Student: The target is immunity protein 35 of a polymorphic toxin system from Actinomadura hallensis, or possibly one domain of it. The site spans a strand edge, neighboring loops and helices.

Target sequence: MIKKDDAHVRAAQEMGADPFTIGIEEFDVGYLFWKMPPPHEDPSRPPETVGGSYLVVDKETGETSTWPLLDPALIMDQYRRVKRGEEVNWEYENRG

Starting nanobody: EVQLVESGGGLVQPGGSLRLSCAASGVTSDYYIMGWFRQAPGKGREFVATHNYSGNSDRTNYADSVKGRFTISRDNAGNSVYLQMNSLRAEDTAVYYCLFMYRVPGSKLSYNSYWGQGTQVTVSS

Tutor: Every structure here is predicted, and every binding outcome is inferred from those structures, never measured. Substitutions are in the binder; residues they contact are the target's.

Student: The first design changes serine 110 to glycine and serine 113 to alanine, in CDR3. Ser110 hydrogen-bonds to Thr64's backbone; Ser113 contacts Thr66, Trp67 and Pro68.

Tutor: The predicted effect is positive, making this the parent sequence. Gly110's backbone bonds to Glu63, and Ala113 pairs backbones with Thr66. CDR3 may fit the strand better, though neither substitution is isolated.

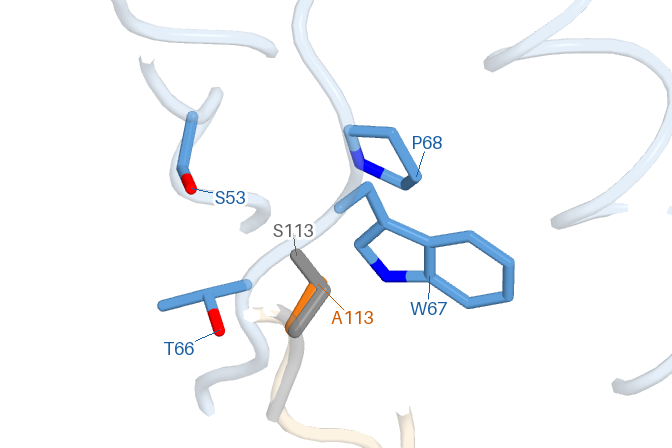
Serine 113 to alanine, old side chain gray and new orange, with target Thr66, Trp67 and Pro68 in blue. The close-ups each come from a single predicted structure, whose polar contacts are dashed; a bond that most other predictions lack is treated as absent in the text.

Student: What about methionine 101 to phenylalanine and alanine 113 to threonine? Both old residues touch Trp67 and Pro68, and Met101 also reaches Trp90.

Tutor: This has a positive predicted effect and becomes the parent sequence. Phe101 keeps those partners, while Thr113 adds packing against Thr66 and a bond to Trp67's backbone. An aromatic ring plausibly suits this tryptophan-lined patch.

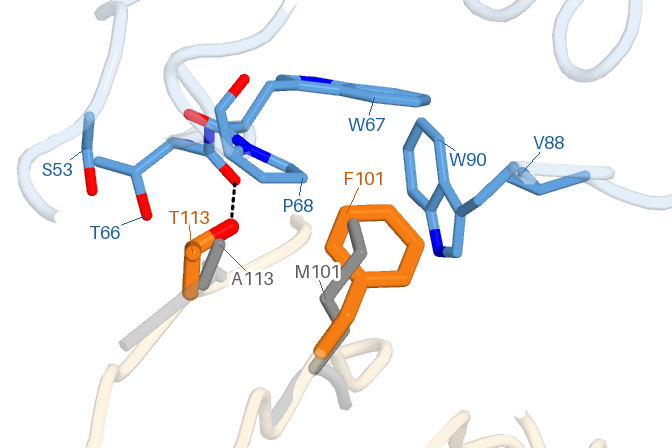
Methionine 101 to phenylalanine and alanine 113 to threonine, near target Thr66, Trp67 and Trp90.

Student: And isoleucine 33 to glutamate, in CDR1, with leucine 109 to tyrosine? Ile33 rests against Val88 and Trp90, Leu109 against Val82 and Lys83.

Tutor: The predicted effect is strongly negative. No reliable complex emerges, so a penalty for charge beside nonpolar residues is only a guess.

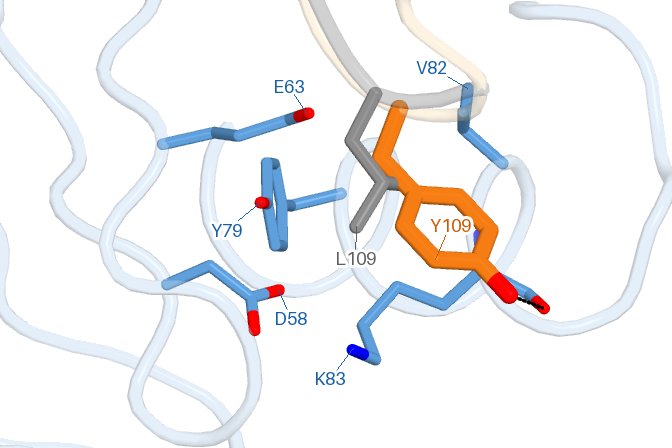
Leucine 109 to tyrosine, near target Val82 and Lys83.

Student: Leucine 109 to glycine and tyrosine 111 to arginine? Both old residues touch Val82; Tyr111 also meets Trp67 and pairs backbones with Thr66.

Tutor: Strongly negative in prediction, with no dependable placement. Stripping hydrophobic cover from Val82 may be responsible.

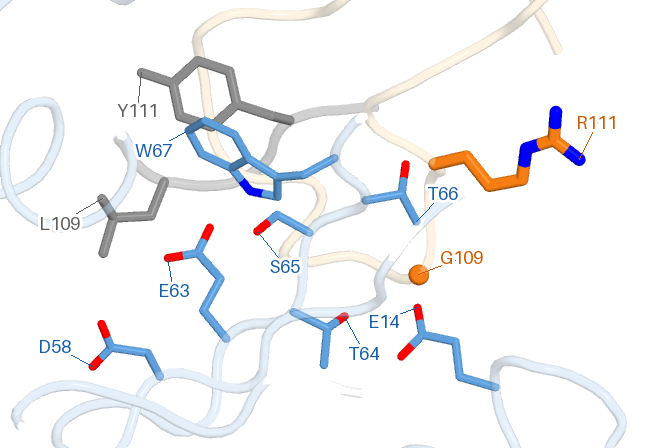
Leucine 109 to glycine and tyrosine 111 to arginine, overlaid on the parent pose near target Glu63 through Trp67.

Student: Next come isoleucine 33 to alanine, lysine 108 to arginine, tyrosine 111 to phenylalanine and asparagine 112 to arginine. Ile33 and Tyr111 sit as before, Lys108 lacks a steady partner, and Asn112 grazes Thr66.

Tutor: The predicted effect is positive, and all four enter the parent sequence. Arg108 and Arg112 bond to the backbones of Lys83 and Thr64, respectively. Phe111 keeps tyrosine's contacts, while Ala33 only brushes Val88 and Trp90. The arginines' reach may outweigh that lost packing.

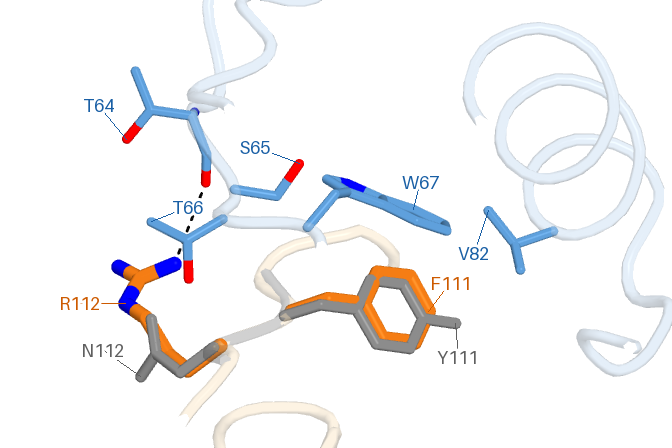
Tyrosine 111 to phenylalanine and asparagine 112 to arginine, near target Thr64, Trp67 and Val82.

Student: How about tyrosine 31 to isoleucine, leucine 99 to tryptophan, serine 107 to aspartate and phenylalanine 111 to valine? Tyr31 contacts Glu87 and Val88, Leu99 meets Pro68 and Trp90, Ser107 grazes Glu63, and Phe111 covers Trp67 and Val82.

Tutor: Their predicted effect is strongly negative, leaving the pose uncertain. Crowding, charge repulsion or lost aromatic packing could each contribute.

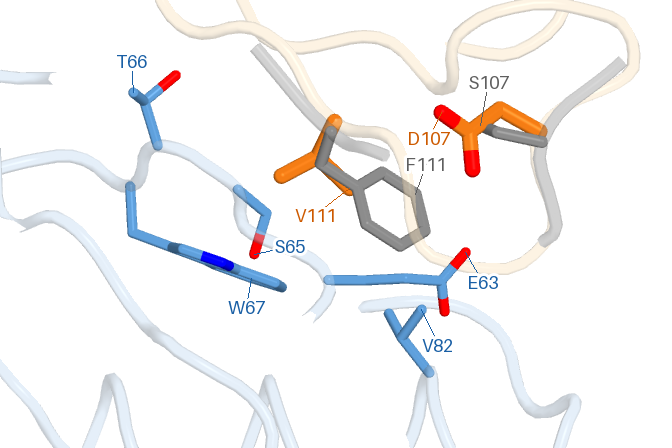
Phenylalanine 111 to valine and serine 107 to aspartate, near target Glu63, Trp67 and Val82.

Student: Glycine 55 to aspartate and asparagine 56 to serine? Neither CDR2 residue has a steady partner.

Tutor: The predicted effect is about neutral, so the parent sequence stays. Neither replacement engages the target, which probably explains it.

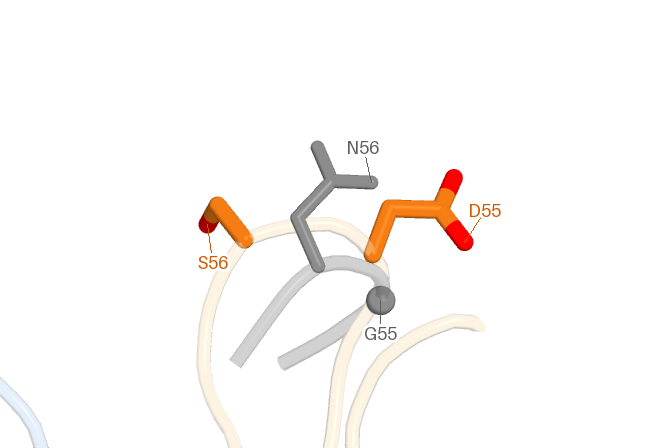
Glycine 55 to aspartate and asparagine 56 to serine, with no target residue nearby.

Student: And asparagine 56 to serine with valine 104 to leucine, another position without lasting contact?

Tutor: Roughly neutral again, and not carried forward. Both remain unengaged. Salt bridges appear from binder Asp64 and Arg112 to target Arg95 and Glu14, without evident predicted benefit.

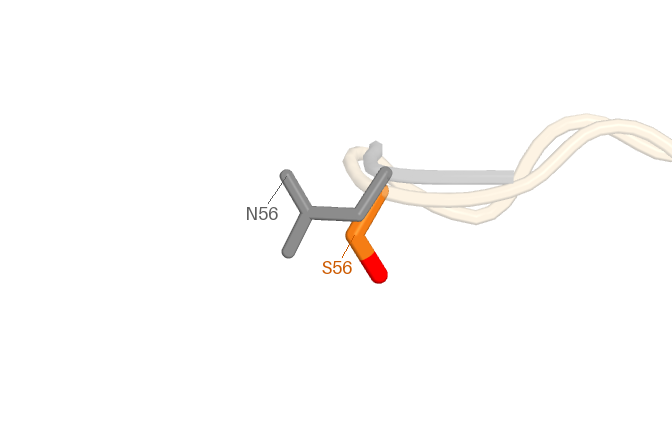
Asparagine 56 to serine, with no target residue close enough to draw.

Student: Tyrosine 31 to leucine and glycine 110 to arginine? Tyr31 lies against Glu87 and bonds to Val88's backbone; Gly110 bonds to Glu63.

Tutor: Here the predicted effect is negative. Leu31 disengages, and Arg110 only skims Glu63, Thr64 and Ser65. Either lost hydrogen bond could matter.

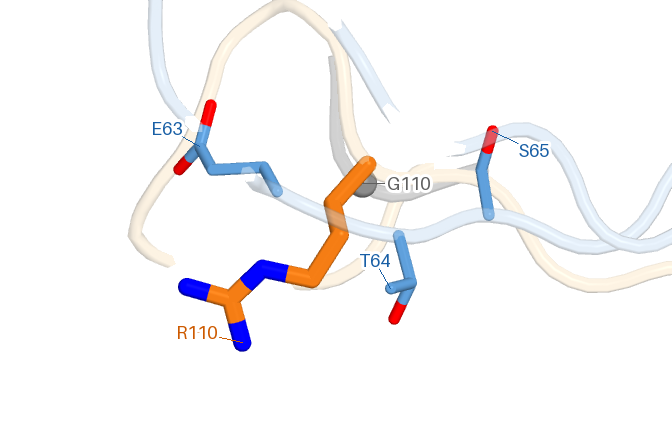
Glycine 110 to arginine, near target Glu63, Thr64 and Ser65.

Student: What of asparagine 52 to arginine and phenylalanine 111 to tyrosine? Asn52 bonds to Glu87 and Val88's backbone; Phe111 covers Trp67 and Val82.

Tutor: The predicted effect is strongly negative. Arg52 loses Glu87 despite its complementary charge, and some framework contacts disappear. Tyr111 keeps the ring's contacts and featured in earlier parent sequences, so suspicion falls on Arg52.

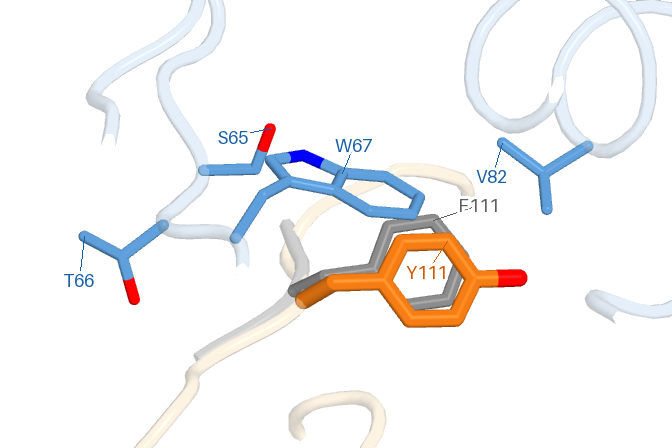
Phenylalanine 111 to tyrosine, near target Trp67 and Val82.

Student: Tyrosine 31 to arginine and arginine 112 to asparagine? The old residues bond to the backbones of Val88 and Thr64, respectively.

Tutor: A strongly negative predicted effect, with no trustworthy pose to explain it. Earlier designs tolerate Asn112, which tentatively implicates position 31.

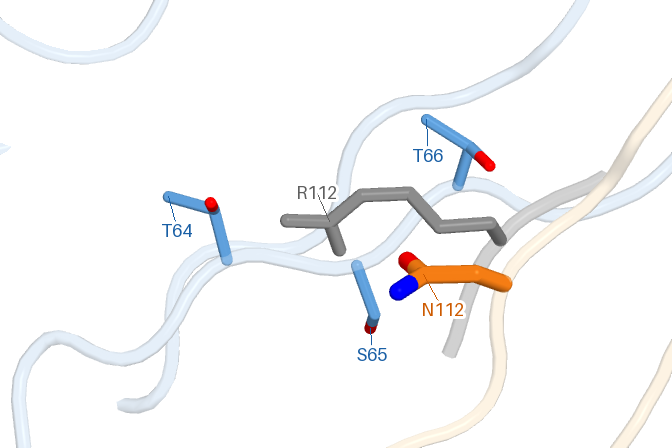
Arginine 112 to asparagine, near target Thr64, Ser65 and Thr66.

Student: Tyrosine 31 to lysine and asparagine 52 to tyrosine? Both originals contact Glu87 and Val88.

Tutor: The predicted effect is again strongly negative. Lys31 finds no steady partner, and Tyr52 touches both residues without hydrogen bonds. This target loop seems to need precise bonding more than positive charge.

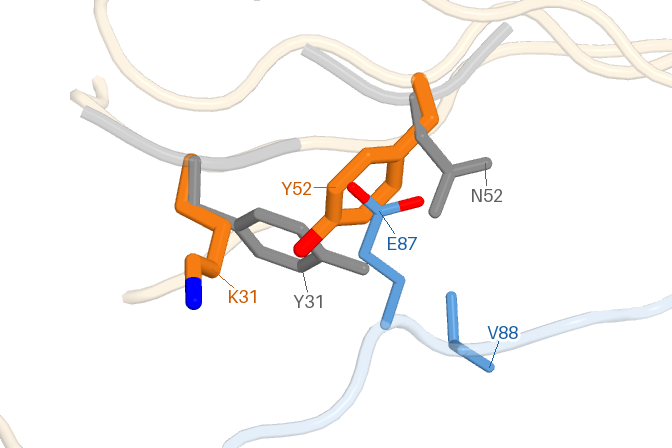
Tyrosine 31 to lysine and asparagine 52 to tyrosine, near target Glu87 and Val88.

Student: Then serine 57 to asparagine and phenylalanine 111 to threonine? Ser57 grazes Glu87, while Phe111 lies against Trp67 and Val82.

Tutor: Strongly negative, by prediction. Asn57 has no stable contact. Thr111 adds hydrogen bonds to Thr66 and Trp67 but loses the packing, suggesting polar bonds cannot replace the ring.

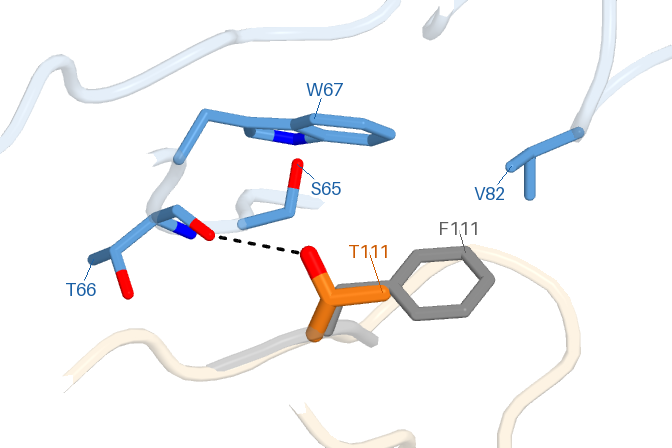
Phenylalanine 111 to threonine, near target Thr66, Trp67 and Val82.

Student: Consider threonine 50 to proline, phenylalanine 101 to tryptophan, leucine 109 to tryptophan and glycine 110 to tyrosine. Thr50 and Phe101 touch Trp90, Leu109 meets Val82 and Lys83, and Gly110 bonds to Glu63.

Tutor: Together their predicted effect is strongly negative, and the binder cannot be placed reliably. Bulkier residues may crowd the interface, or proline may distort the binder's backbone.

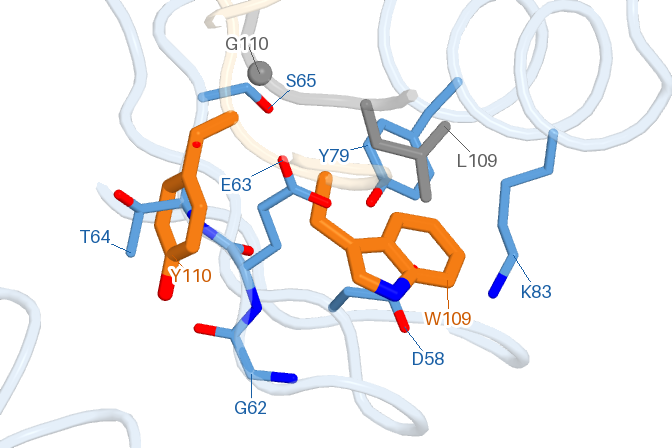
Leucine 109 to tryptophan and glycine 110 to tyrosine, overlaid on the parent pose near target Glu63 and Lys83.

Student: Asparagine 52 to lysine and arginine 112 to leucine? Asn52 bonds to Glu87 and Val88, Arg112 to Thr64.

Tutor: The predicted effect is negative. Lys52 retains only the Val88 bond, and Leu112 merely brushes Thr66. Every replacement at 52 loses the Glu87 hydrogen bond, a plausible shared cause, though none appears alone.

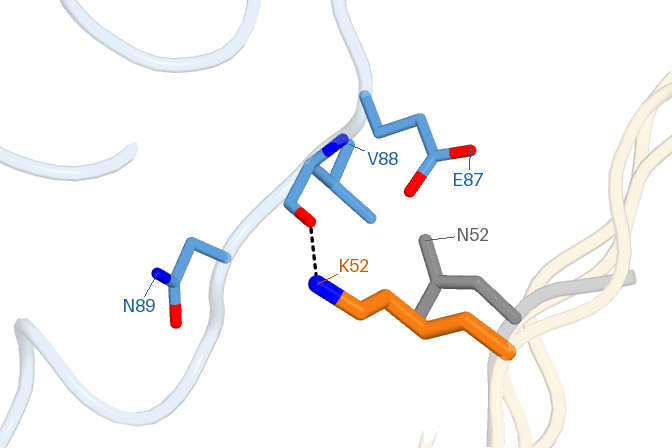
Asparagine 52 to lysine, near target Glu87, Val88 and Asn89.

Student: Leucine 99 to serine and phenylalanine 101 to leucine? Both originals press against Pro68 and Trp90.

Tutor: That gives a strongly negative predicted effect and no convincing complex. Smaller side chains probably leave the hydrophobic center underfilled.

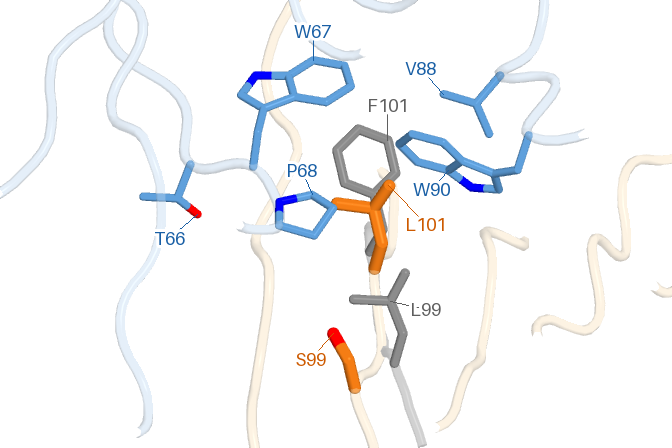
Leucine 99 to serine and phenylalanine 101 to leucine, near target Trp67, Pro68 and Trp90.

Student: And phenylalanine 101 to methionine, arginine 108 to proline, glycine 110 to threonine and arginine 112 to asparagine? Phe101 touches Trp67, Pro68, Val88 and Trp90; the others bond to Lys83, Glu63 and Thr64, respectively.

Tutor: The predicted effect is strongly negative. Thr110 still bonds to Glu63, but Met101 misses Val88 and both arginine bonds vanish. These losses may add up.

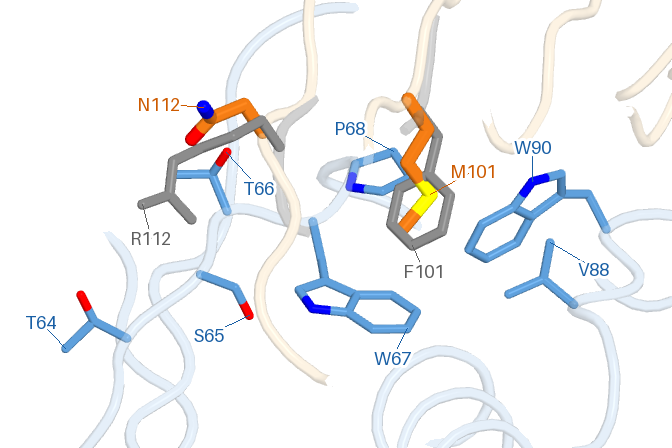
Phenylalanine 101 to methionine and arginine 112 to asparagine, near target Thr64, Trp67, Val88 and Trp90.

Student: Which design comes out best?

Tutor: The fifth, predicted to be far better than the start. It carries Ala33, Phe101, Arg108, Gly110, Phe111, Arg112 and Thr113.

Its sequence: EVQLVESGGGLVQPGGSLRLSCAASGVTSDYYAMGWFRQAPGKGREFVATHNYSGNSDRTNYADSVKGRFTISRDNAGNSVYLQMNSLRAEDTAVYYCLFFYRVPGSRLGFRTYWGQGTQVTVSS

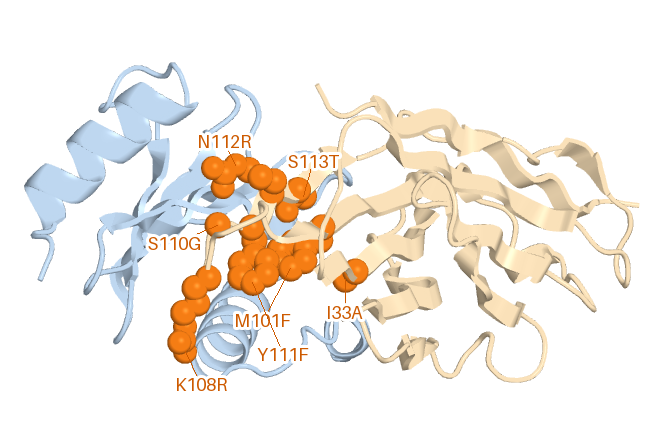
The final complex, target pale blue and binder pale orange, with changed side chains as orange spheres.

Student: So what does this target want from a binder?

Tutor: The predictions favor a hydrophobic center, with binder Leu99 and Phe101 against target Pro68 and Trp90, an aromatic ring at 111 over Trp67 and Val82, and Leu109 alongside. Binder framework residues Phe37, Phe47 and Trp115 extend that surface.

Around it, they favor hydrogen bonds: binder Gly110, Arg112 and Thr113 along the target strand, Arg108 reaching Lys83, and Tyr31 and Asn52 at the target's Glu87 and Val88. They disfavor replacing those last two binder residues, losing the ring at 111, or markedly resizing the central side chains. Because substitutions come in groups, each individual preference remains an inference.